Interviewer: The target is an adenylate/guanylate cyclase domain-containing protein from Betaproteobacteria: MSATETELAVLFADISGSTRLYEKLGDAEALHAVDRCIKRMERTVEGYQGRIIKTIGDELMVAFPNADSAFQAAVDMQQRVQDLPPVSGVKLAIRVGFHFGPTLEENNDLFGDTVNTAARMAGLAKAGQIISNAGSLADVSPLLLASTRDLDRLPVKGKAEEIQIVEVLWQESEDLTMKAPSIDPTQPIPGVVRLCVRHHGKAYLLDDKASSLTLGRGTESDVIIEDRKASRSHAKIERRRDKYVLIDQSTNGTFVSIEGEAEVFLRREEMVLRHKGIIAFGHSSASSNDVELAEFEYL

The starting design is an 81-residue minibinder: MTLEQLRAMYEEVYGGGIMTPAKVNVFQLLLRRAVRKSKRDGKPFSPEEARLIVELTIKLPILHEAFKAAYAALDGDDDDN

Predicted structure:
């Protein structure tokens, strides 16, 4: 069969954090979690007219008929992977990059400069990022392009022109709002997901107005944790869409016990809080009778 | 976000086009950004902008903050307390 040249959007996606997952869980359980992530990515590809060219470990290589489809698939893929629950406190994320251009296809594989450029875009992506370039996005619909931002320009080997690197935005991580907690948990707003955090008889409400809460030994923290094992800026709870995420920023880690579930240890990691439970700072809630605790509950 | 972008979004949502999960995500992100900019700059939405946003929130219901900001602009009695 002779090679066929067509314009394709070539996309690479790979899993970030999988190495730590294997180290933490062992091979069998980690493989199951990685497989679940890969399957979610594959199903997303199918929904946007993509063809899976190959899978290399936890990396997916995909072809789309146009950049608009690749753009949308990348956005939805990031969202669907973010919706996966953490496994033993490990949250998998993906890195995504794509490029649109002339592509040679032979024997169900892709070759040429477009493939190499797409791989370079993916190589620039950090966990949770989608990277492409201005040339690839020329024909993407204007409304989708409104959720992008320009990054650096990079040289192209053997060419005089540089490539304008562009990030596709799919979440509001840079738009974290005010930190002031609400002190009146009895004033719900219909349709708004709320989280109540209790510590030492005080209640702190997170909602659409008070979207983050800091916890730590430092007096600048919203919730002051009176424990020598707690860091000054030990942890943060923040709202992401309809969920509340606990983020450990401590030296000694954070221990989370969701009611009816095993205790989870976080060290410079994050997890989505669910239902209700307790948070211990710097040591397990089971390790002593006087563990400094905060309680949380979705309202 | 420009008035032209809001009109284009309205046509996409109401004009019989396919609303993929990715489009819903992007549209929601753009509308939330517009609300935050309006609040940060102290510039309420124009009546046409506000009307379009209200219509969009009927179809994109997780945009509660956009609805509240647009509704306040249409009432014309927004208190600046």
């Amino acid at each position: 069969m002779s090679a066929t040249e067509t314009e394709l959007a070539v996309l690479f996606a790979d899993i970030s954090g999988s190495t730590r997952l294997y180290e933490k869980l062992g091979d069998a359980e980690a493989l199951h979690a990685v497989d679940r992530c890969i399957k979610r990515m594959e199903r997303t590809v199918e929904g946007y007219q993509g063809r899976i060219i190959k899978t290399i470990g936890d990396e997916l290589m995909v072809a789309f008929p146009n950049a608009d489809s690749a753009f949308q698939a990348a956005v939805d893929m990031q969202q669907r992977v973010q919706d996966l629950p953490p496994v033993s406190g490990v949250k998998l994320a993906i890195r995504v990059g794509f490029h649109f251009g002339p592509t040679l296809e032979e024997n169900n594989d892709l070759f040429g400069d477009t493939v190499n450029t797409a791989a370079r875009m993916a190589g620039l992506a950090k966990a949770g990022q989608i990277i492409s370039n201005a040339g690839s996005l020329a024909d993407v619909s204007p409304l989708l392009l409104a959720s992008t931002r320009d990054l650096d320009r990079l040289p192209v080997k053997g060419k005089a022109e540089e490539i304008q690197i562009v990030e596709v935005l799919w979440q509001e991580s840079e738009d974290l709002t005010m930190k002031a907690p609400s002190i009146d948990p009895t004033q719900p707003i219909p349709g708004v997901v709320r989280l109540c955090v209790r510590h030492h008889g005080k209640a702190y409400l997170l909602d659409d107005k008070a979207s983050s809460l800091t916890l730590g030994r430092g007096t600048e923290s919203d919730v002051i944790i009176e424990d020598r094992k707690a860091s000054r800026s030990h942890a943060k709870i923040e709202r992401r869409r309809d969920k509340y995420v606990l983020i450990d920023q401590s030296t000694n880690g954070t221990f989370v016990s969701i009611e009816g579930e095993a205790e989870v240890f976080l060290r410079r990691e994050e997890m989505v809080l669910r239902h209700k439970g307790i948070i211990a700072f710097g040591h397990s809630s089971a390790s002593s009778n006087d563990v400094e605790l905060a309680e949380f509950e979705y309202l | 976000m420009t008035l032209e972008q809001l009109r284009a979004m309205y046509e996409e949502v109401y004009g019989g086009g396919i609303m993929t999960p990715a489009k819903v995500n992007v549209f929601q992100l753009l509308l939330r950004r517009a609300v935050r900019k309006s609040k940060r700059d102290g510039k309420p939405f124009s009546p046409e902008e506000a009307r379009l946003i209200v219509e969009l929130t009927i179809k994109l219901p997780i945009l509660h903050e956009a609805f509240k900001a647009a509704y306040a602009a249409l009432d014309g009695d927004d208190d600046d307390n």

Where do they meet?

Designer: Mostly along the binder's second helix, which lies across target Tyr48, Gln72, Val75, Leu143 and Leu144 and reaches the target loop from Leu169 to Glu172. The binder's first helix also touches target Leu143. All structures and outcomes here are computed predictions, not measurements.

Interviewer: The first candidate carries D75Y. The binder's Asp75, in the third helix, has no stable target contact. What happens?

Designer: The mutation is predicted to be tolerated, with no real change. Tyrosine finds no partner either, which probably explains it. The starting design remains the running best.

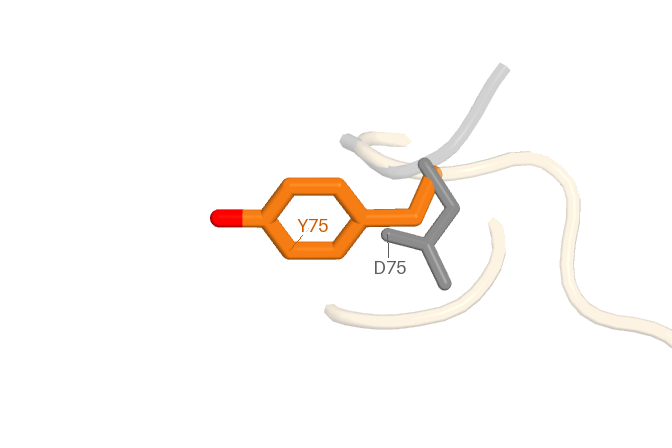
D75Y is shown with the old side chain gray and the new one orange; target residues, otherwise blue, are too distant to appear. Dashes in these pictures mark polar contacts in a single prediction; the text follows the consensus of the predictions, so the two can differ.

Interviewer: What about A8V, P21L, N25R and V26I? Ala8 touches target Leu143, and Pro21 grazes target Tyr48 and Asp76. Asn25 meets target Val75 and hydrogen-bonds to Gln79, while Val26 rests on target Val75, Leu144 and Ser147.

Designer: Together they are predicted to be damaging, and the binder shifts. Val8 keeps its contact, Leu21 remains marginal, and Ile26 trades target Ser147 for Phe71. Arg25 touches target Gln79 but loses the hydrogen bond and Val75. Arginine may fit poorly there, though its effect isn't isolated.

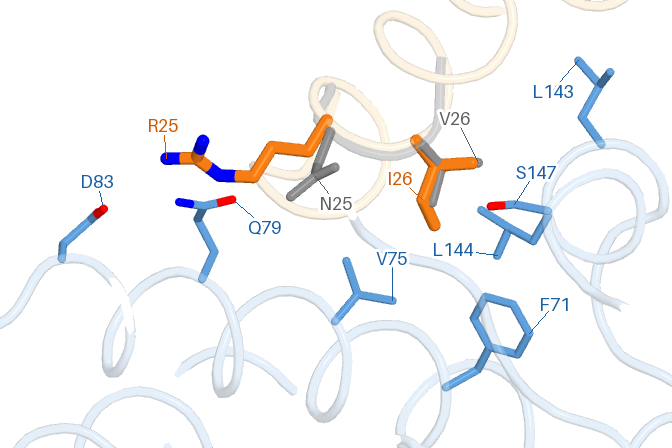
V26I and N25R are shown with target Phe71, Val75, Gln79 and Leu144.

Interviewer: And N25T with K37E, K68E and D80N? Of the old residues, only Asn25 engages the target, at Val75 and Gln79.

Designer: This candidate is predicted to be advantageous, and all four mutations enter the running best. Thr25 gives up the hydrogen bond but sits against target Val75 and Trp170. Its methyl group plausibly suits those nonpolar neighbours. The other three make no stable contact here, but they alter charge and may share the credit.

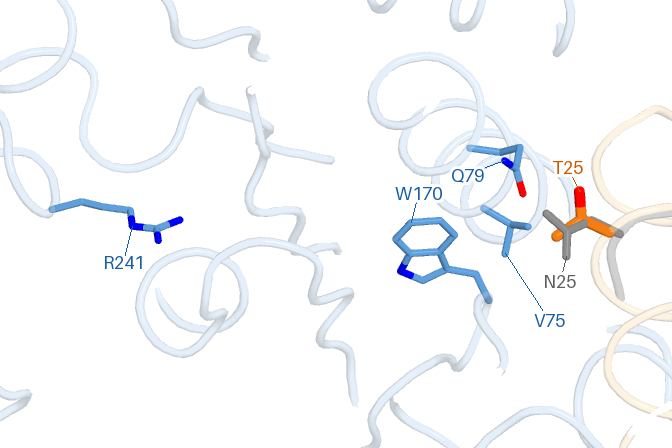
N25T appears among target Val75, Gln79 and Trp170.

Interviewer: Next come A22M, K23Y, R33E and R36Y. Ala22 nestles against target Tyr48, Gln72 and Val75, with a backbone hydrogen bond to Tyr48. Lys23 touches target Gln72, Arg33 hydrogen-bonds to target Ala146's backbone, and Arg36 forms a salt bridge with target Glu172.

Designer: That set is predicted to be severely damaging, leaving no reliable placement for the binder. Methionine may overfill alanine's small space, and glutamate cannot donate arginine's hydrogen bond, but neither explanation can be singled out.

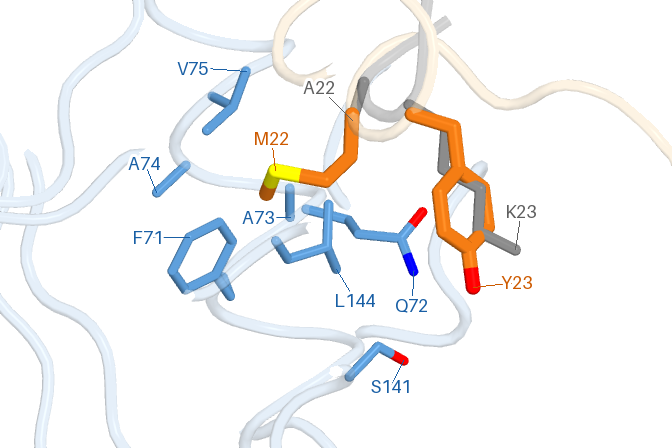
A22M and K23Y are overlaid on the earlier pose, near target Gln72, Val75 and Leu144.

Interviewer: How about M9E, K23P, L29I and R36Y? Met9 just brushes target Leu143, and Leu29 lies along target Leu169, Trp170, Gln171 and Glu172. Lys23 and Arg36 have the same partners as before.

Designer: These are also predicted to be severely damaging, and no dependable binding arrangement emerges. Proline removes a backbone hydrogen-bond donor, isoleucine branches closer to the backbone than leucine, and glutamate brings charge near a nonpolar patch. Any of those could contribute.

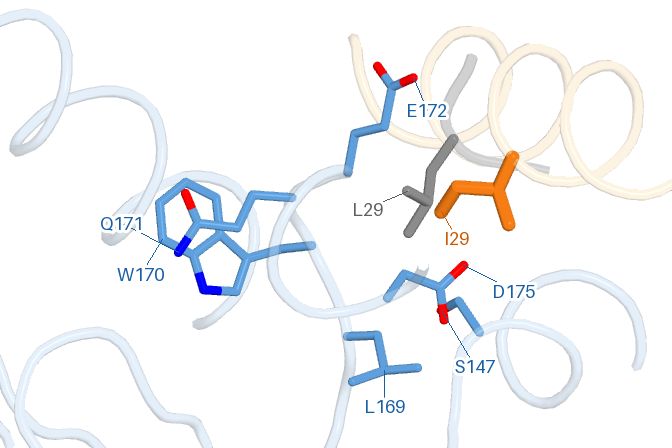
L29I is overlaid on the earlier pose beside target Leu169, Trp170, Gln171 and Glu172.

Interviewer: Take T25Y, V26I, L29Y and R33Q. Thr25 touches target Val75 and Trp170, Val26 meets target Val75 and Leu144, Leu29 lines the target loop, and Arg33 bonds to target Ala146.

Designer: The combination is predicted to be damaging. Tyr25 leaves target Trp170 for Asp76 and Gln79, while Ile26 adds target Phe71. Tyr29 keeps the loop contacts, and Gln33 bonds to target Glu172 instead. Binder Met9 also replaces Gln5 against target Leu143. The two new rings may be too bulky for this face of the helix.

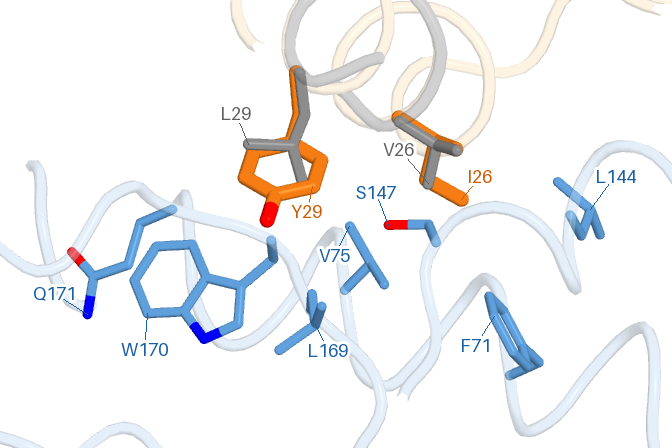
L29Y and V26I are shown with target Phe71, Val75, Leu169 and Trp170.

Interviewer: What does R36K do alone? Arg36 has that salt bridge to target Glu172.

Designer: It is predicted to be advantageous and joins the running best. Lys36 has no lasting target contact, yet elsewhere binder Met9 settles against target Leu143, and binder Asp75 gains a salt bridge to target Arg80. Releasing one link may let the binder seat better overall, although the local contacts don't explain the gain.

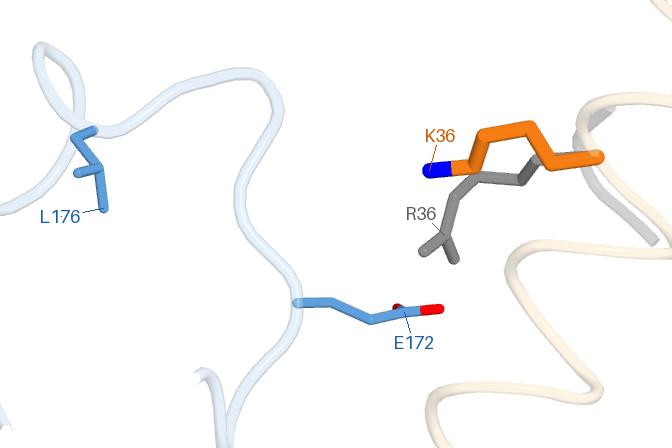
R36K appears with target Glu172 and Leu176.

Interviewer: Now consider M9Y, A22I, D75E and D77E. Met9 touches target Leu143, and Ala22 sits against target Tyr48, Gln72 and Val75. Asp75 now pairs with target Arg40, Arg43 and Arg80, while Asp77 has no regular partner.

Designer: The prediction is that they are severely damaging, with no trustworthy docked structure. Both candidates that enlarge Ala22 end this way, suggesting that space there is tight, though each carries other mutations.

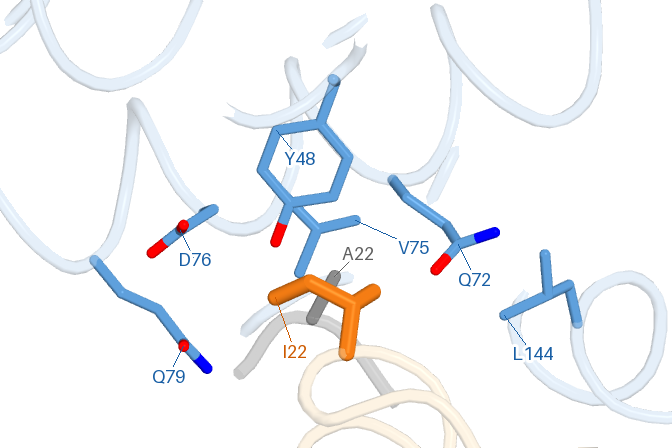
A22I is shown among target Tyr48, Gln72 and Val75.

Interviewer: And I58P? Ile58, in the third helix, makes no sustained contact with the target.

Designer: It is predicted to be damaging. Pro58 makes none either, but the binder moves. Its Met9 leaves target Leu143, its Tyr71 loses a hydrogen bond to target Asp76, and its Glu68 parts from the similarly charged target Asp83. Proline probably distorts the helix that positions Tyr71.

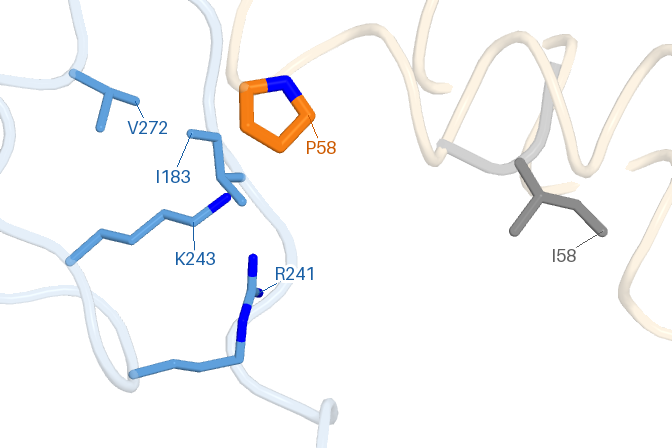
I58P is shown with the old binder overlaid on the new pose, near target Ile183, Arg241, Lys243 and Val272.

Interviewer: D75Y comes up again, this time replacing an aspartate paired with target Arg40, Arg43 and Arg80. How does it fare?

Designer: Here it is predicted to be damaging. Tyr75 holds no target residue, and binder Tyr71 loses target Asp76. A neutral ring cannot replace an acid among arginines. The same mutation was tolerated earlier, presumably because there were no salt bridges to lose.

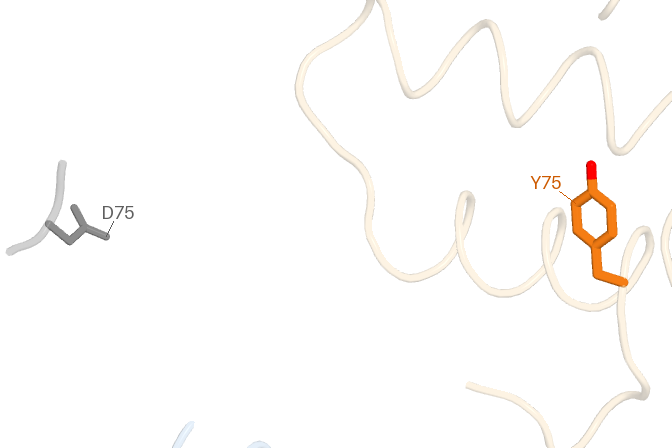
D75Y is shown with the old binder overlaid on the new pose and no target residue near enough to draw.

Interviewer: What about V54A? Val54 is another third-helix residue without a stable target contact.

Designer: That mutation is predicted to be damaging. Ala54 stays off the interface, but binder Tyr71 loses target Asp76, and binder Glu68 moves away from target Asp83. The effect looks indirect: valine may supply internal packing that holds the helix in position.

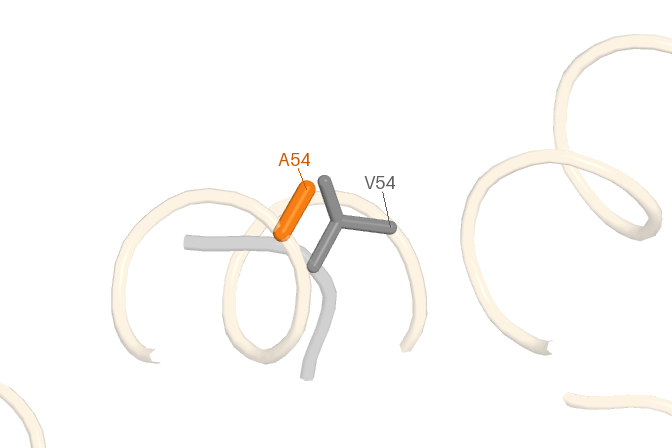
V54A is shown with no target residue within drawing distance.

Interviewer: Suppose T25R, L29M, Y71Q and D75E come together. Thr25 touches target Val75 and Trp170, and Leu29 lines the target loop. Tyr71 lies against target Asp76 and Arg80, and Asp75 pairs with the target's arginines.

Designer: They are predicted to be severely damaging, and the binder changes position. Arg25 hydrogen-bonds to target Gln79 and the backbone of Trp170, while Met29 exchanges target Glu172 for Ser147. Neither Gln71 nor Glu75 holds the target. The new hydrogen bonds apparently cannot offset those third-helix losses.

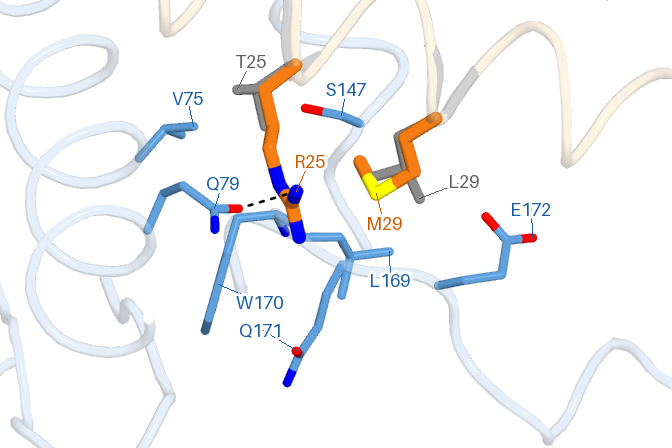
L29M and T25R are shown near target Val75, Gln79 and Trp170, with the old binder overlaid on the new pose.

Interviewer: How does F27Y do? Phe27, in the second helix, rests against target Leu143.

Designer: Adding the hydroxyl is predicted to be damaging. Tyr27 keeps that contact, but the binder shifts, its Val26 gaining target Ser147 and its Tyr71 losing target Asp76. A polar tip may be hard to accommodate in this nonpolar setting.

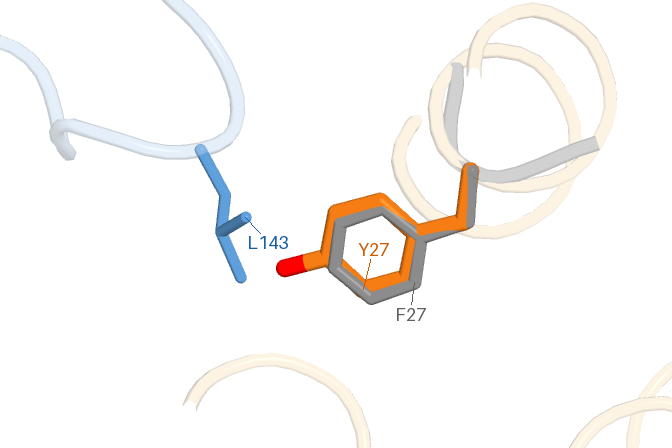
F27Y appears beside target Leu143.

Interviewer: And P21I? Pro21 begins the second helix and touches target Asp76.

Designer: This one is predicted to be severely damaging. Ile21 still touches that aspartate, but the binder moves, again gaining target Ser147 through Val26 and losing Tyr71's hold on target Asp76. Proline's rigid ring often suits a helix's first turn, and here it may set the helix's orientation.

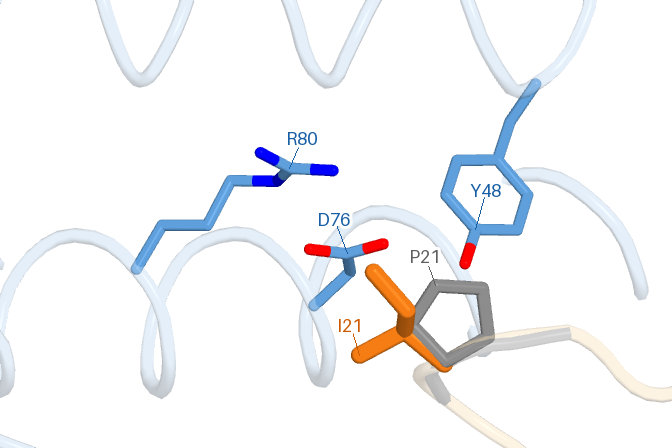
P21I is shown with target Tyr48, Asp76 and Arg80.

Interviewer: What of V26I, A69K, Y71E and D75E? Val26 touches target Val75 and Leu144, and Ala69 has no stable partner. Tyr71 engages target Asp76 and Arg80, and Asp75 the target's arginine cluster.

Designer: The set is predicted to be tolerated, about level with the running best, which stays unchanged. Ile26 adds target Phe71, and Lys69 remains unpaired. Glu71 forms a salt bridge with target Arg80, and Glu75 with target Arg40 and Arg80. Charge pairing may compensate for losing tyrosine's hydrogen bond.

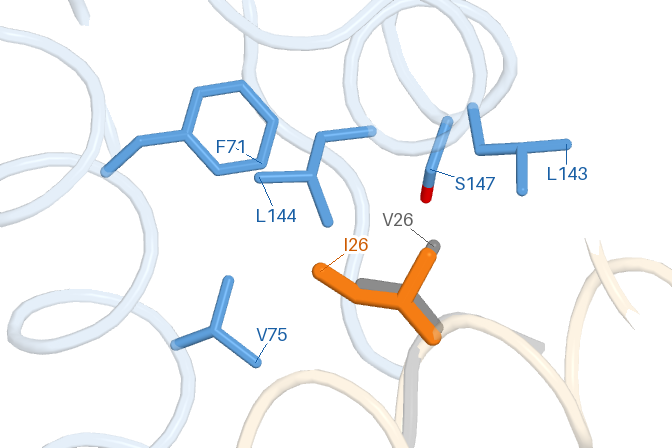
V26I appears among target Phe71, Val75 and Leu144.

Interviewer: What happens with R32H? Arg32, in the second helix, lies against target Glu172 and forms a salt bridge with it.

Designer: Histidine there is predicted to be severely damaging. It still touches the glutamate but makes no salt bridge, probably because it is shorter and mostly uncharged. Binder Tyr71 also loses target Asp76, while binder Val26 picks up target Ser147.

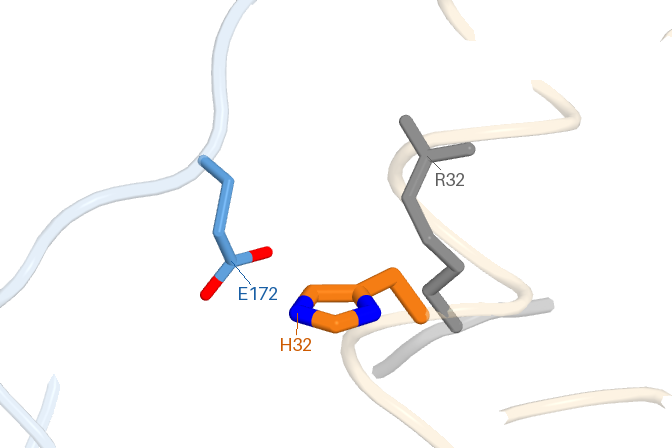
R32H is shown beside target Glu172.

Interviewer: Which design is best overall?

Designer: The one carrying N25T, R36K, K37E, K68E and D80N: MTLEQLRAMYEEVYGGGIMTPAKVTVFQLLLRRAVKESKRDGKPFSPEEARLIVELTIKLPILHEAFEAAYAALDGDDDNN

Together these mutations are predicted to be strongly advantageous over the start, and the interface is modelled with confidence.

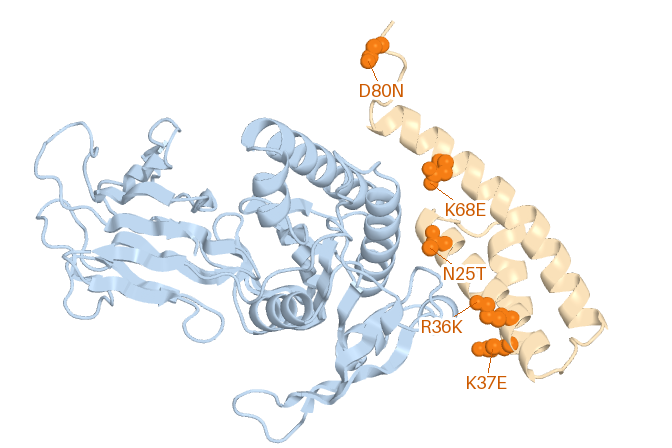
The whole final complex has the target in pale blue and the binder in pale orange, with side chains that differ from the start as orange spheres.

Interviewer: So what does this target want from a binder?

Designer: The predictions favor a closely fitting second helix. It starts with rigid Pro21 and small Ala22, the latter against target Tyr48, Gln72 and Val75. Compact side chains at binder positions 25 and 26 cover target Val75, Trp170 and Leu144. Nonpolar Met9 and Phe27 meet target Leu143, and Leu29 follows the target loop.

Around that core, they favor Arg32 paired with target Glu172, but lysine over arginine at binder position 36. On the third helix, they favor an acid at 75 facing the target's arginines, and tyrosine at 71, or possibly glutamate, beside target Arg80.

They disfavor losing the charge at binder position 32 or 75, adding a hydroxyl to Phe27, trimming Val54 or putting proline at 58. Bulk at 22 and 25 also looks unfavorable, although that evidence comes only from combined mutations.